# A nanobody at the helix and strand junction of a DUF1330 protein

The site on this bacterial DUF1330 domain-containing protein poses a problem of mixed chemistry. Leucine and methionine side chains lie where helices meet β-strands, with acidic and basic groups close beside them. A binder has to cover nonpolar surface while leaving those charges either a partner or access to water.

Target sequence: MATPSTENGLTLTVMLWAVPGLEQELSAYEDAVLALLPRYGGRVAERVRRREPDEEHPLEVQVIDLPDTDALEGFLVDPERTSMSSVRDRCVARTQMFEVVRPVPGGPGPSR

Starting nanobody (VHH): EVQLVESGGGLVQAGGSLRLSCVASGISISSDFLAWYRQPPGNERDWVATIFYDYTKYADSVKGRFTVSRDNAKNTLYLQMNSLEPEDTATYYCWDKTAKIWGQGTLVTVSS

Every structure here is predicted, and every verdict on binding is computed from those structures rather than measured. Residues are numbered sequentially along each chain, not by an antibody scheme.

In the starting model, the binder's CDR2 runs along a target strand, with D54 and Y55 forming backbone hydrogen bonds to the backbone of target M97. The aromatic side chains of binder F52, Y53 and Y55 rest against that strand and nearby leucines. From CDR1, F33 touches target E73 and L76, and S31 hydrogen-bonds to target R88. From CDR3, K97 pairs with target E73. This design is the first running best.

## The strand edge and its flanking helices

The first candidate combines D54->N in CDR2 with T98->K in CDR3, and predicted binding is greatly reduced. In the running best, D54 lies against target Q96 and bonds to the M97 backbone, while T98 only grazes target V77. The candidate has no reliable modelled placement. Both changes make the binder more positive, which may suit the site poorly, but their effects cannot be separated.

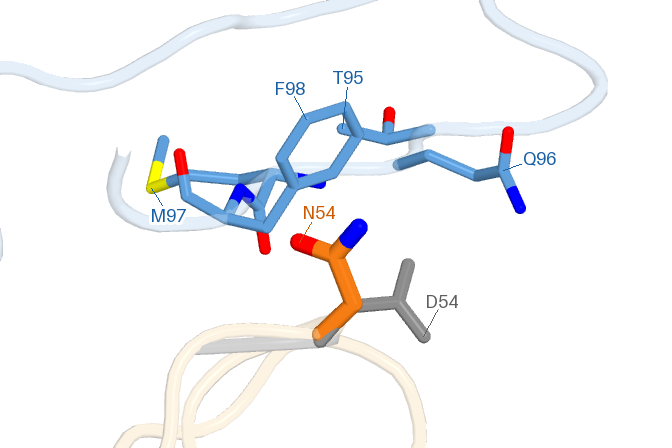
The D54->N change is laid onto the earlier pose, with the old side chain in gray, the new one in orange, and target T95, Q96, M97 and F98 in blue. These views use one predicted model apiece and draw its polar contacts as dashes; the text goes by what most predictions agree on, which may be fewer bonds.

The change S30->K in CDR1 is predicted to be harmless, though it brings no gain. Neither serine nor lysine keeps a steady contact with the target, so the longer side chain probably stays in solvent. The neighboring hydrogen bond from binder S31 to target R88 disappears at no evident cost. The starting design remains the running best.

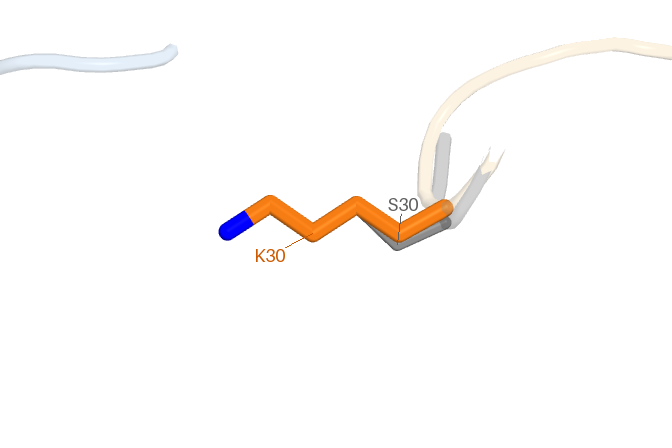
The S30->K change is shown with no target residue near enough to draw.

Pairing Y53->L with K97->H is predicted to be very harmful. Beforehand, binder Y53 covers target T95 and M97, and binder K97 forms a salt bridge with target E73. Afterward, the complex cannot be modelled with confidence. Histidine is shorter than lysine and mostly uncharged at neutral pH, so loss of the salt bridge is a plausible cause, although neither change is tested alone.

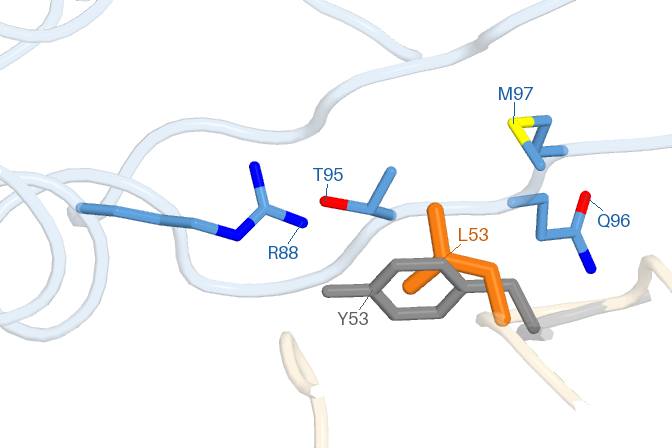
The Y53->L change is shown with target R88, T95, Q96 and M97.

With F33->L and Y53->L together, predicted binding is improved. Binder L33 keeps the contact with target E73 but touches V77 in place of L76, and binder L53 keeps target T95 while letting go of M97. Binder Y55 now rests against M97 and loses its hydrogen bond to target T69. The backbone bonds from D54 and Y55 to target M97 also vanish.

The smaller leucines may let the loops settle into packing that outweighs those lost bonds, though the credit belongs to the pair. Since L53 is acceptable here, suspicion in the previous candidate falls more on H97. Both leucines are carried forward in the new running best.

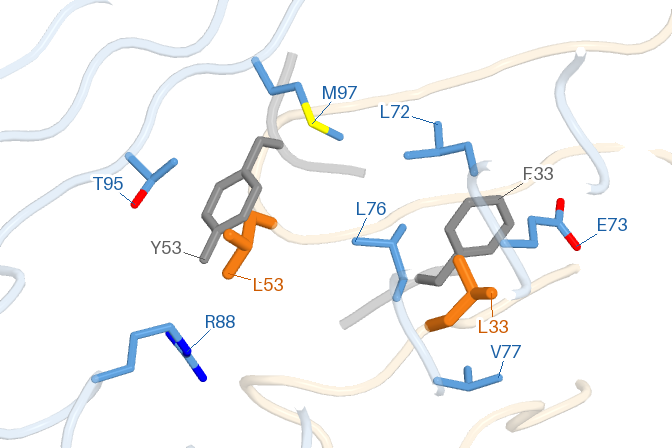
The F33->L and Y53->L changes are shown with target L72, E73, L76, V77, R88, T95 and M97.

Next comes L33->N, which sharply reduces predicted binding. The leucine sits against target E73 and V77, whereas the asparagine candidate finds no dependable position. The two side chains are similar in size, which points to polarity: an amide is costly to strip of water and is a poor partner for a valine. L33 stays.

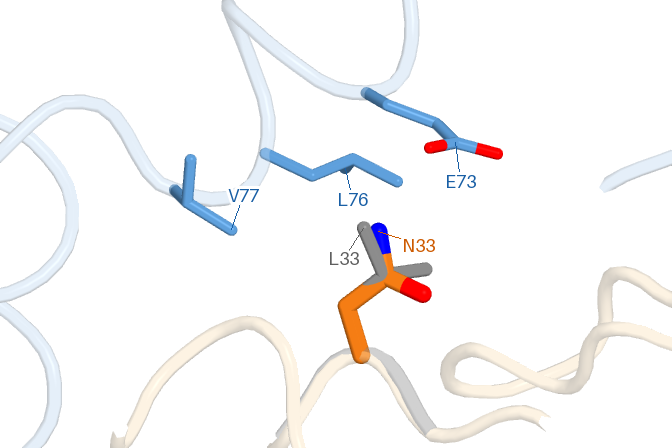
The L33->N change is laid onto the earlier pose beside target E73, L76 and V77.

## The nonpolar patch and its charged rim

A candidate carrying Y55->D and K97->V is predicted to be very harmful to binding. In the running best, Y55 covers a patch formed by target L12, L72 and M97, and K97 pairs with target E73. No trustworthy arrangement emerges for the candidate. Aspartate would bring charge to an oily surface, and valine cannot form a salt bridge, so either could be responsible.

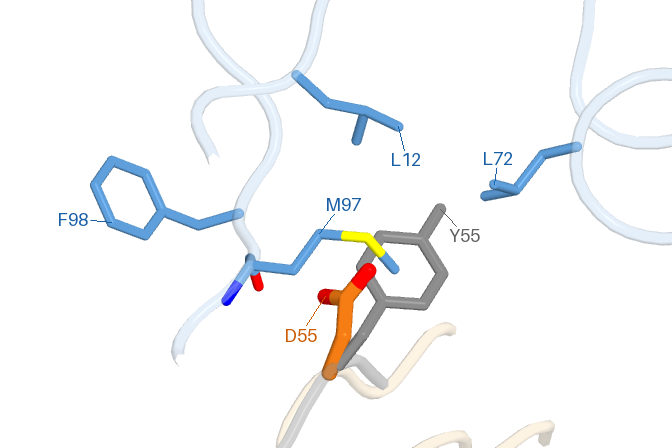
The Y55->D change is laid onto the earlier pose near target L12, L72, M97 and F98.

After S31->N in CDR1, predicted binding is essentially unchanged. The serine's hydrogen bond to target R88 gives way to simple packing of asparagine against the same residue, and binder D54 loses its contact with target Q96. Once again this hydrogen bond seems dispensable, perhaps because water competes for it. The running best keeps S31.

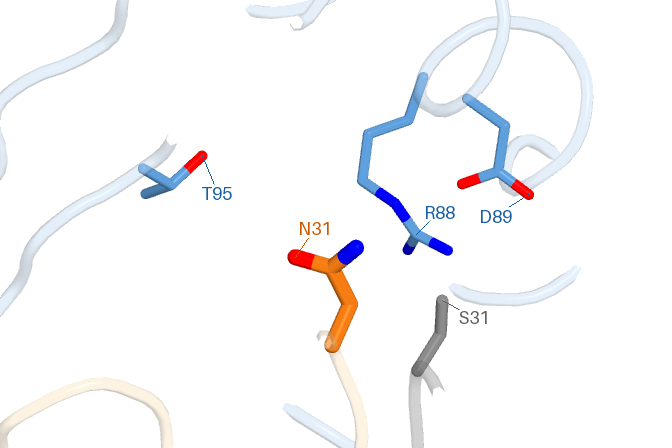
The S31->N change is shown with target R88, D89 and T95.

The single change Y55->K greatly reduces predicted binding. The tyrosine lies across target L12, L72 and M97, and with lysine the binder has no convincing docked position. This candidate isolates position 55 as sensitive. A flexible chain ending in a charge is probably a poor substitute for a broad ring on this patch.

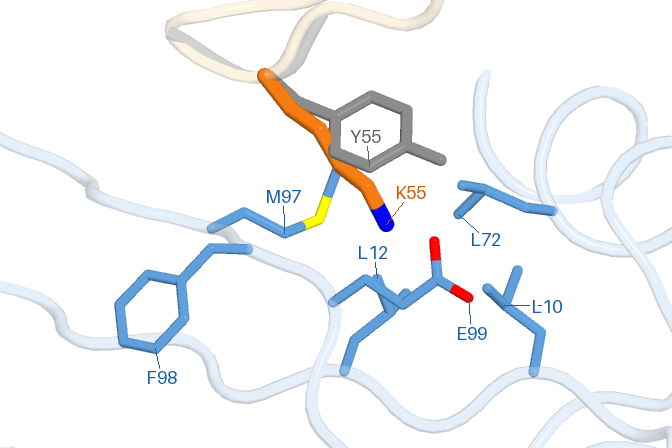
The Y55->K change is laid onto the earlier pose among target L10, L12, L72, M97, F98 and E99.

Further along CDR2, K57->R is predicted to be helpful. In the running best the lysine forms a salt bridge with target E99. Arginine preserves it and also leans on target T69, while binder Y55 gains a hydrogen bond to E99. The wide, flat guanidinium group appears to add contact surface without giving up the positive charge. R57 joins the running best.

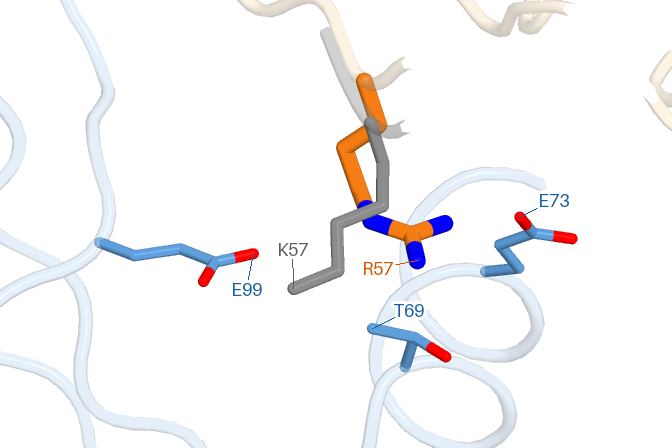
The K57->R change is shown with target T69, E73 and E99.

With F52->S, predicted binding is much reduced. The binder's phenylalanine presses against target L76 and R81, but serine only brushes L76 and M97. The hydrogen bond from binder Y55 to target E99 is lost as well. Removing the ring probably leaves a gap against the helix and loosens the neighboring part of CDR2.

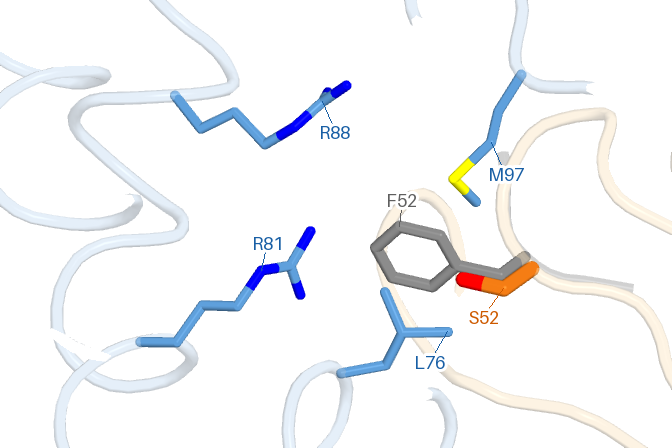
The F52->S change is shown with target L76, R81, R88 and M97.

The combination of F52->I and Y55->M is predicted to be very harmful. It replaces both the ring on target L76 and R81 and the ring that covers the nonpolar patch and bonds to target E99. The resulting model is too uncertain to assign new contacts. Both replacements are hydrophobic, which suggests that shape or hydrogen bonding matters too at one or both positions.

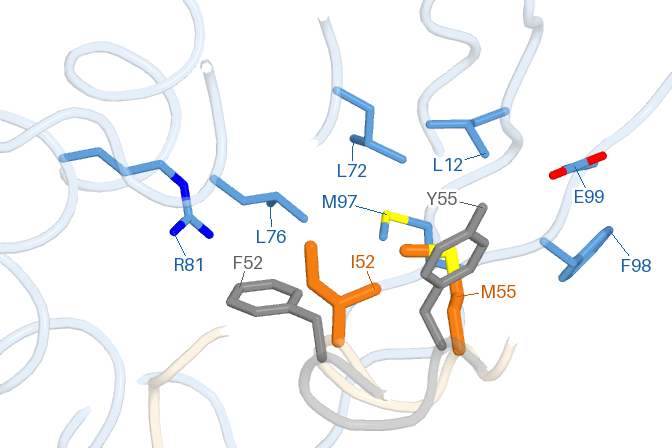
The F52->I and Y55->M changes are laid onto the earlier pose with target L12, L72, L76, R81, M97, F98 and E99.

The next candidate carries Y55->H, and its predicted binding is strongly reduced. Histidine retains contact with target M97 but loses L12, L72 and the hydrogen bond to E99. Binder F52 picks up target M97, which does not make up the difference. An aromatic ring alone seems insufficient, the imidazole probably being too small and polar to span the patch.

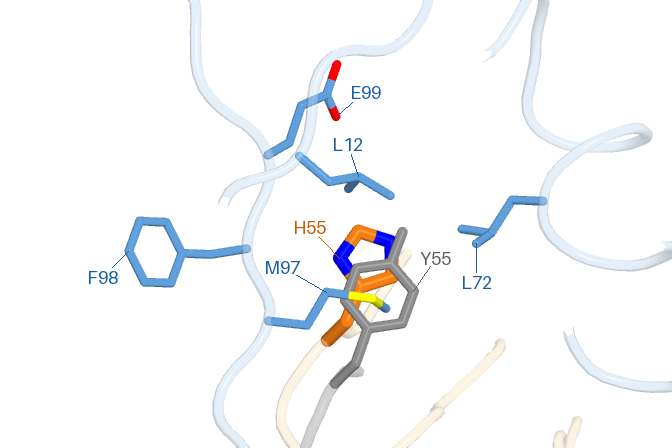
The Y55->H change is shown with target L12, L72, M97, F98 and E99.

## From the R88 and D89 edge across the site

In CDR1, S30->H is predicted to be helpful. Serine scarcely reaches target D89, whereas histidine both rests against it and forms a hydrogen bond to it. Lysine at this position made no steady contact in the starting design, so the benefit may come from the ring's geometry more than from charge, although the surrounding design also differs. H30 is carried forward.

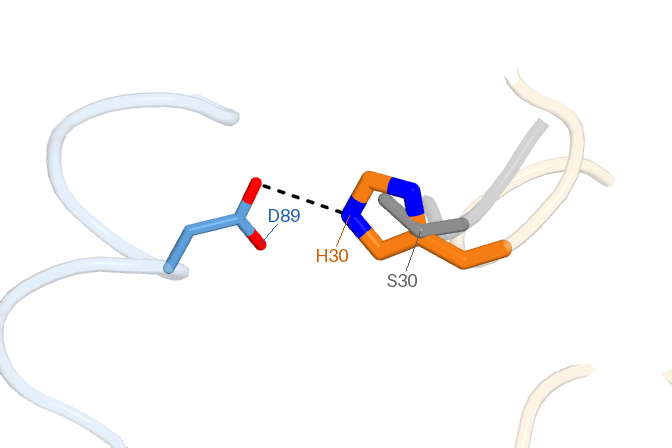
The S30->H change is shown beside target D89.

Applied to this new running best, Y55->K again greatly reduces predicted binding. The tyrosine here contacts target L12, L72, M97 and E99 and hydrogen-bonds to E99, while the lysine candidate cannot be placed reliably. Lysine could in principle pair with that glutamate, but the possibility apparently does not repay the loss of the ring.

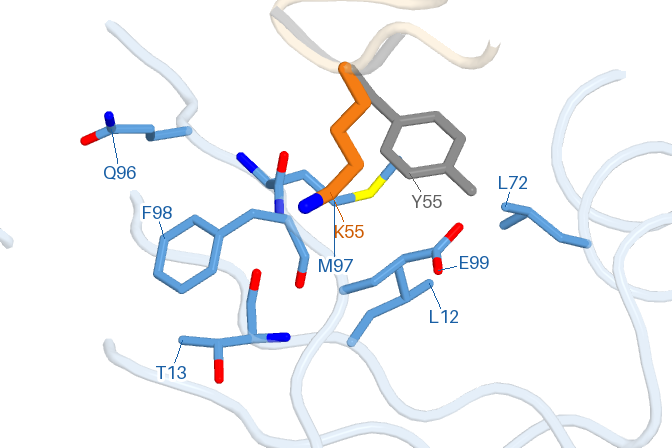
The Y55->K change is laid onto the earlier pose with target L12, T13, L72, Q96, M97, F98 and E99.

At the same position, Y55->W leaves predicted binding about unchanged. Tryptophan keeps target L72, M97 and E99, including the hydrogen bond, and trades L12 for T69 and E73. Elsewhere, binder L53 loses a contact it has acquired with target R88. Like tyrosine, tryptophan offers a large flat face and a hydrogen bond donor, which may explain why it serves where histidine and lysine do not. The running best retains Y55.

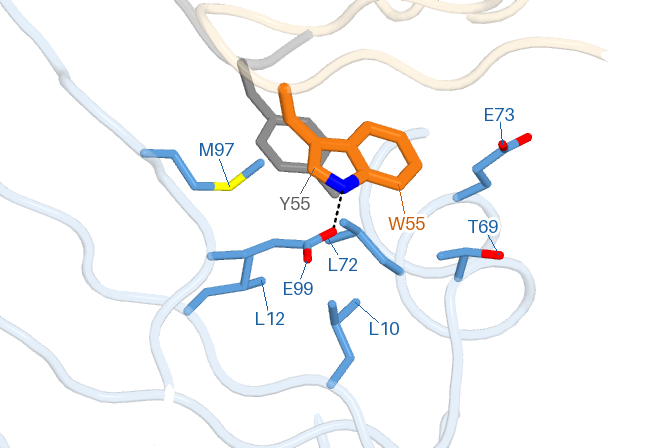
The Y55->W change is shown with target L10, L12, T69, L72, E73, M97 and E99.

Together, D54->S and K97->N are predicted to be very harmful. Binder D54 by now only skims target T95 and Q96, while binder K97 pairs with target E73 and touches V77. The candidate yields no credible complex. Loss of the salt bridge is the readier explanation, but D54 could help shape its loop in a way that contacts do not reveal.

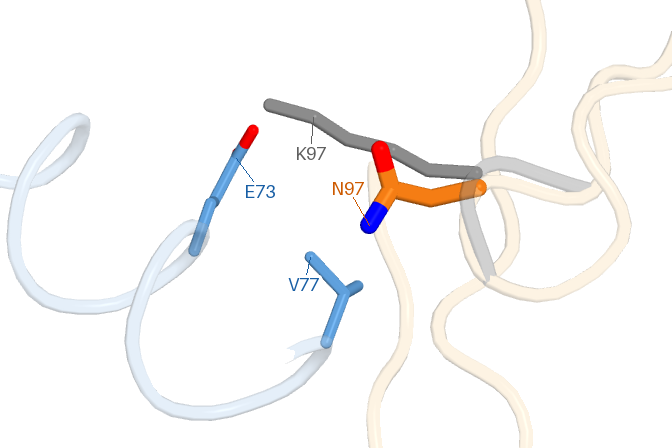
The K97->N change is laid onto the earlier pose beside target E73 and V77.

The pair L53->D and Y55->W is predicted to be harmless, with no net gain. Leucine packs against target R88 and T95, and aspartate keeps T95 while forming a salt bridge with R88. Binder W55 covers target L72, E73 and M97 but lacks the tyrosine's contacts with L12 and E99. Binder S31 gains hydrogen bonds to target R88 and D89. Charge seems acceptable at position 53 because a countercharge is close by. Neither change is carried forward.

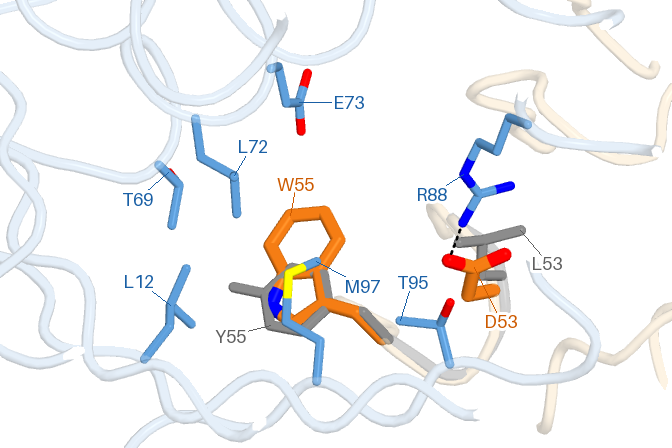
The L53->D and Y55->W changes are shown with target L12, T69, L72, E73, R88, T95 and M97.

## The whole interface

The best design overall carries S30->H, F33->L, Y53->L and K57->R. Its predicted binding is greatly improved over the start, and its interface is modelled with confidence.

Final sequence: EVQLVESGGGLVQAGGSLRLSCVASGISIHSDLLAWYRQPPGNERDWVATIFLDYTRYADSVKGRFTVSRDNAKNTLYLQMNSLEPEDTATYYCWDKTAKIWGQGTLVTVSS

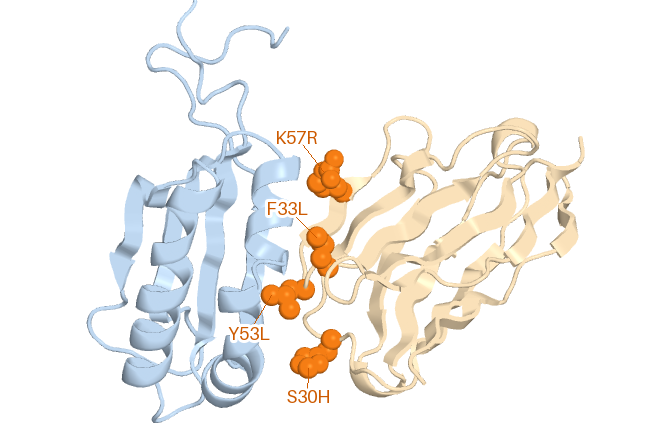
The final complex is shown with the target in pale blue, the binder in pale orange, and the side chains that differ from the start as orange spheres.

The predictions favor a binder built around large aromatic side chains in CDR2. Position 55 is best served by tyrosine or tryptophan over target L72 and M97, and position 52 by phenylalanine against target L76. Beside them, leucine suits binder position 33 near target V77. Position 53 seems more permissive, accepting leucine or, alongside W55, aspartate next to target R88.

At the rim, the models favor partners for the target's acidic groups. Binder H30 meets target D89, and binder R57 reaches a target glutamate, E99 when first introduced and E73 in the final model. Binder K97, also paired with E73, is probably worth keeping, although it is only ever replaced along with another residue.

The changes to avoid, by these predictions, are lysine or histidine at binder position 55, serine at 52, asparagine at 33, and nonaromatic replacements for both 52 and 55 at once. Several hydrogen bonds come and go without a predicted penalty, so close coverage of the nonpolar surface appears to come first, with polar contacts at the rim adding to it.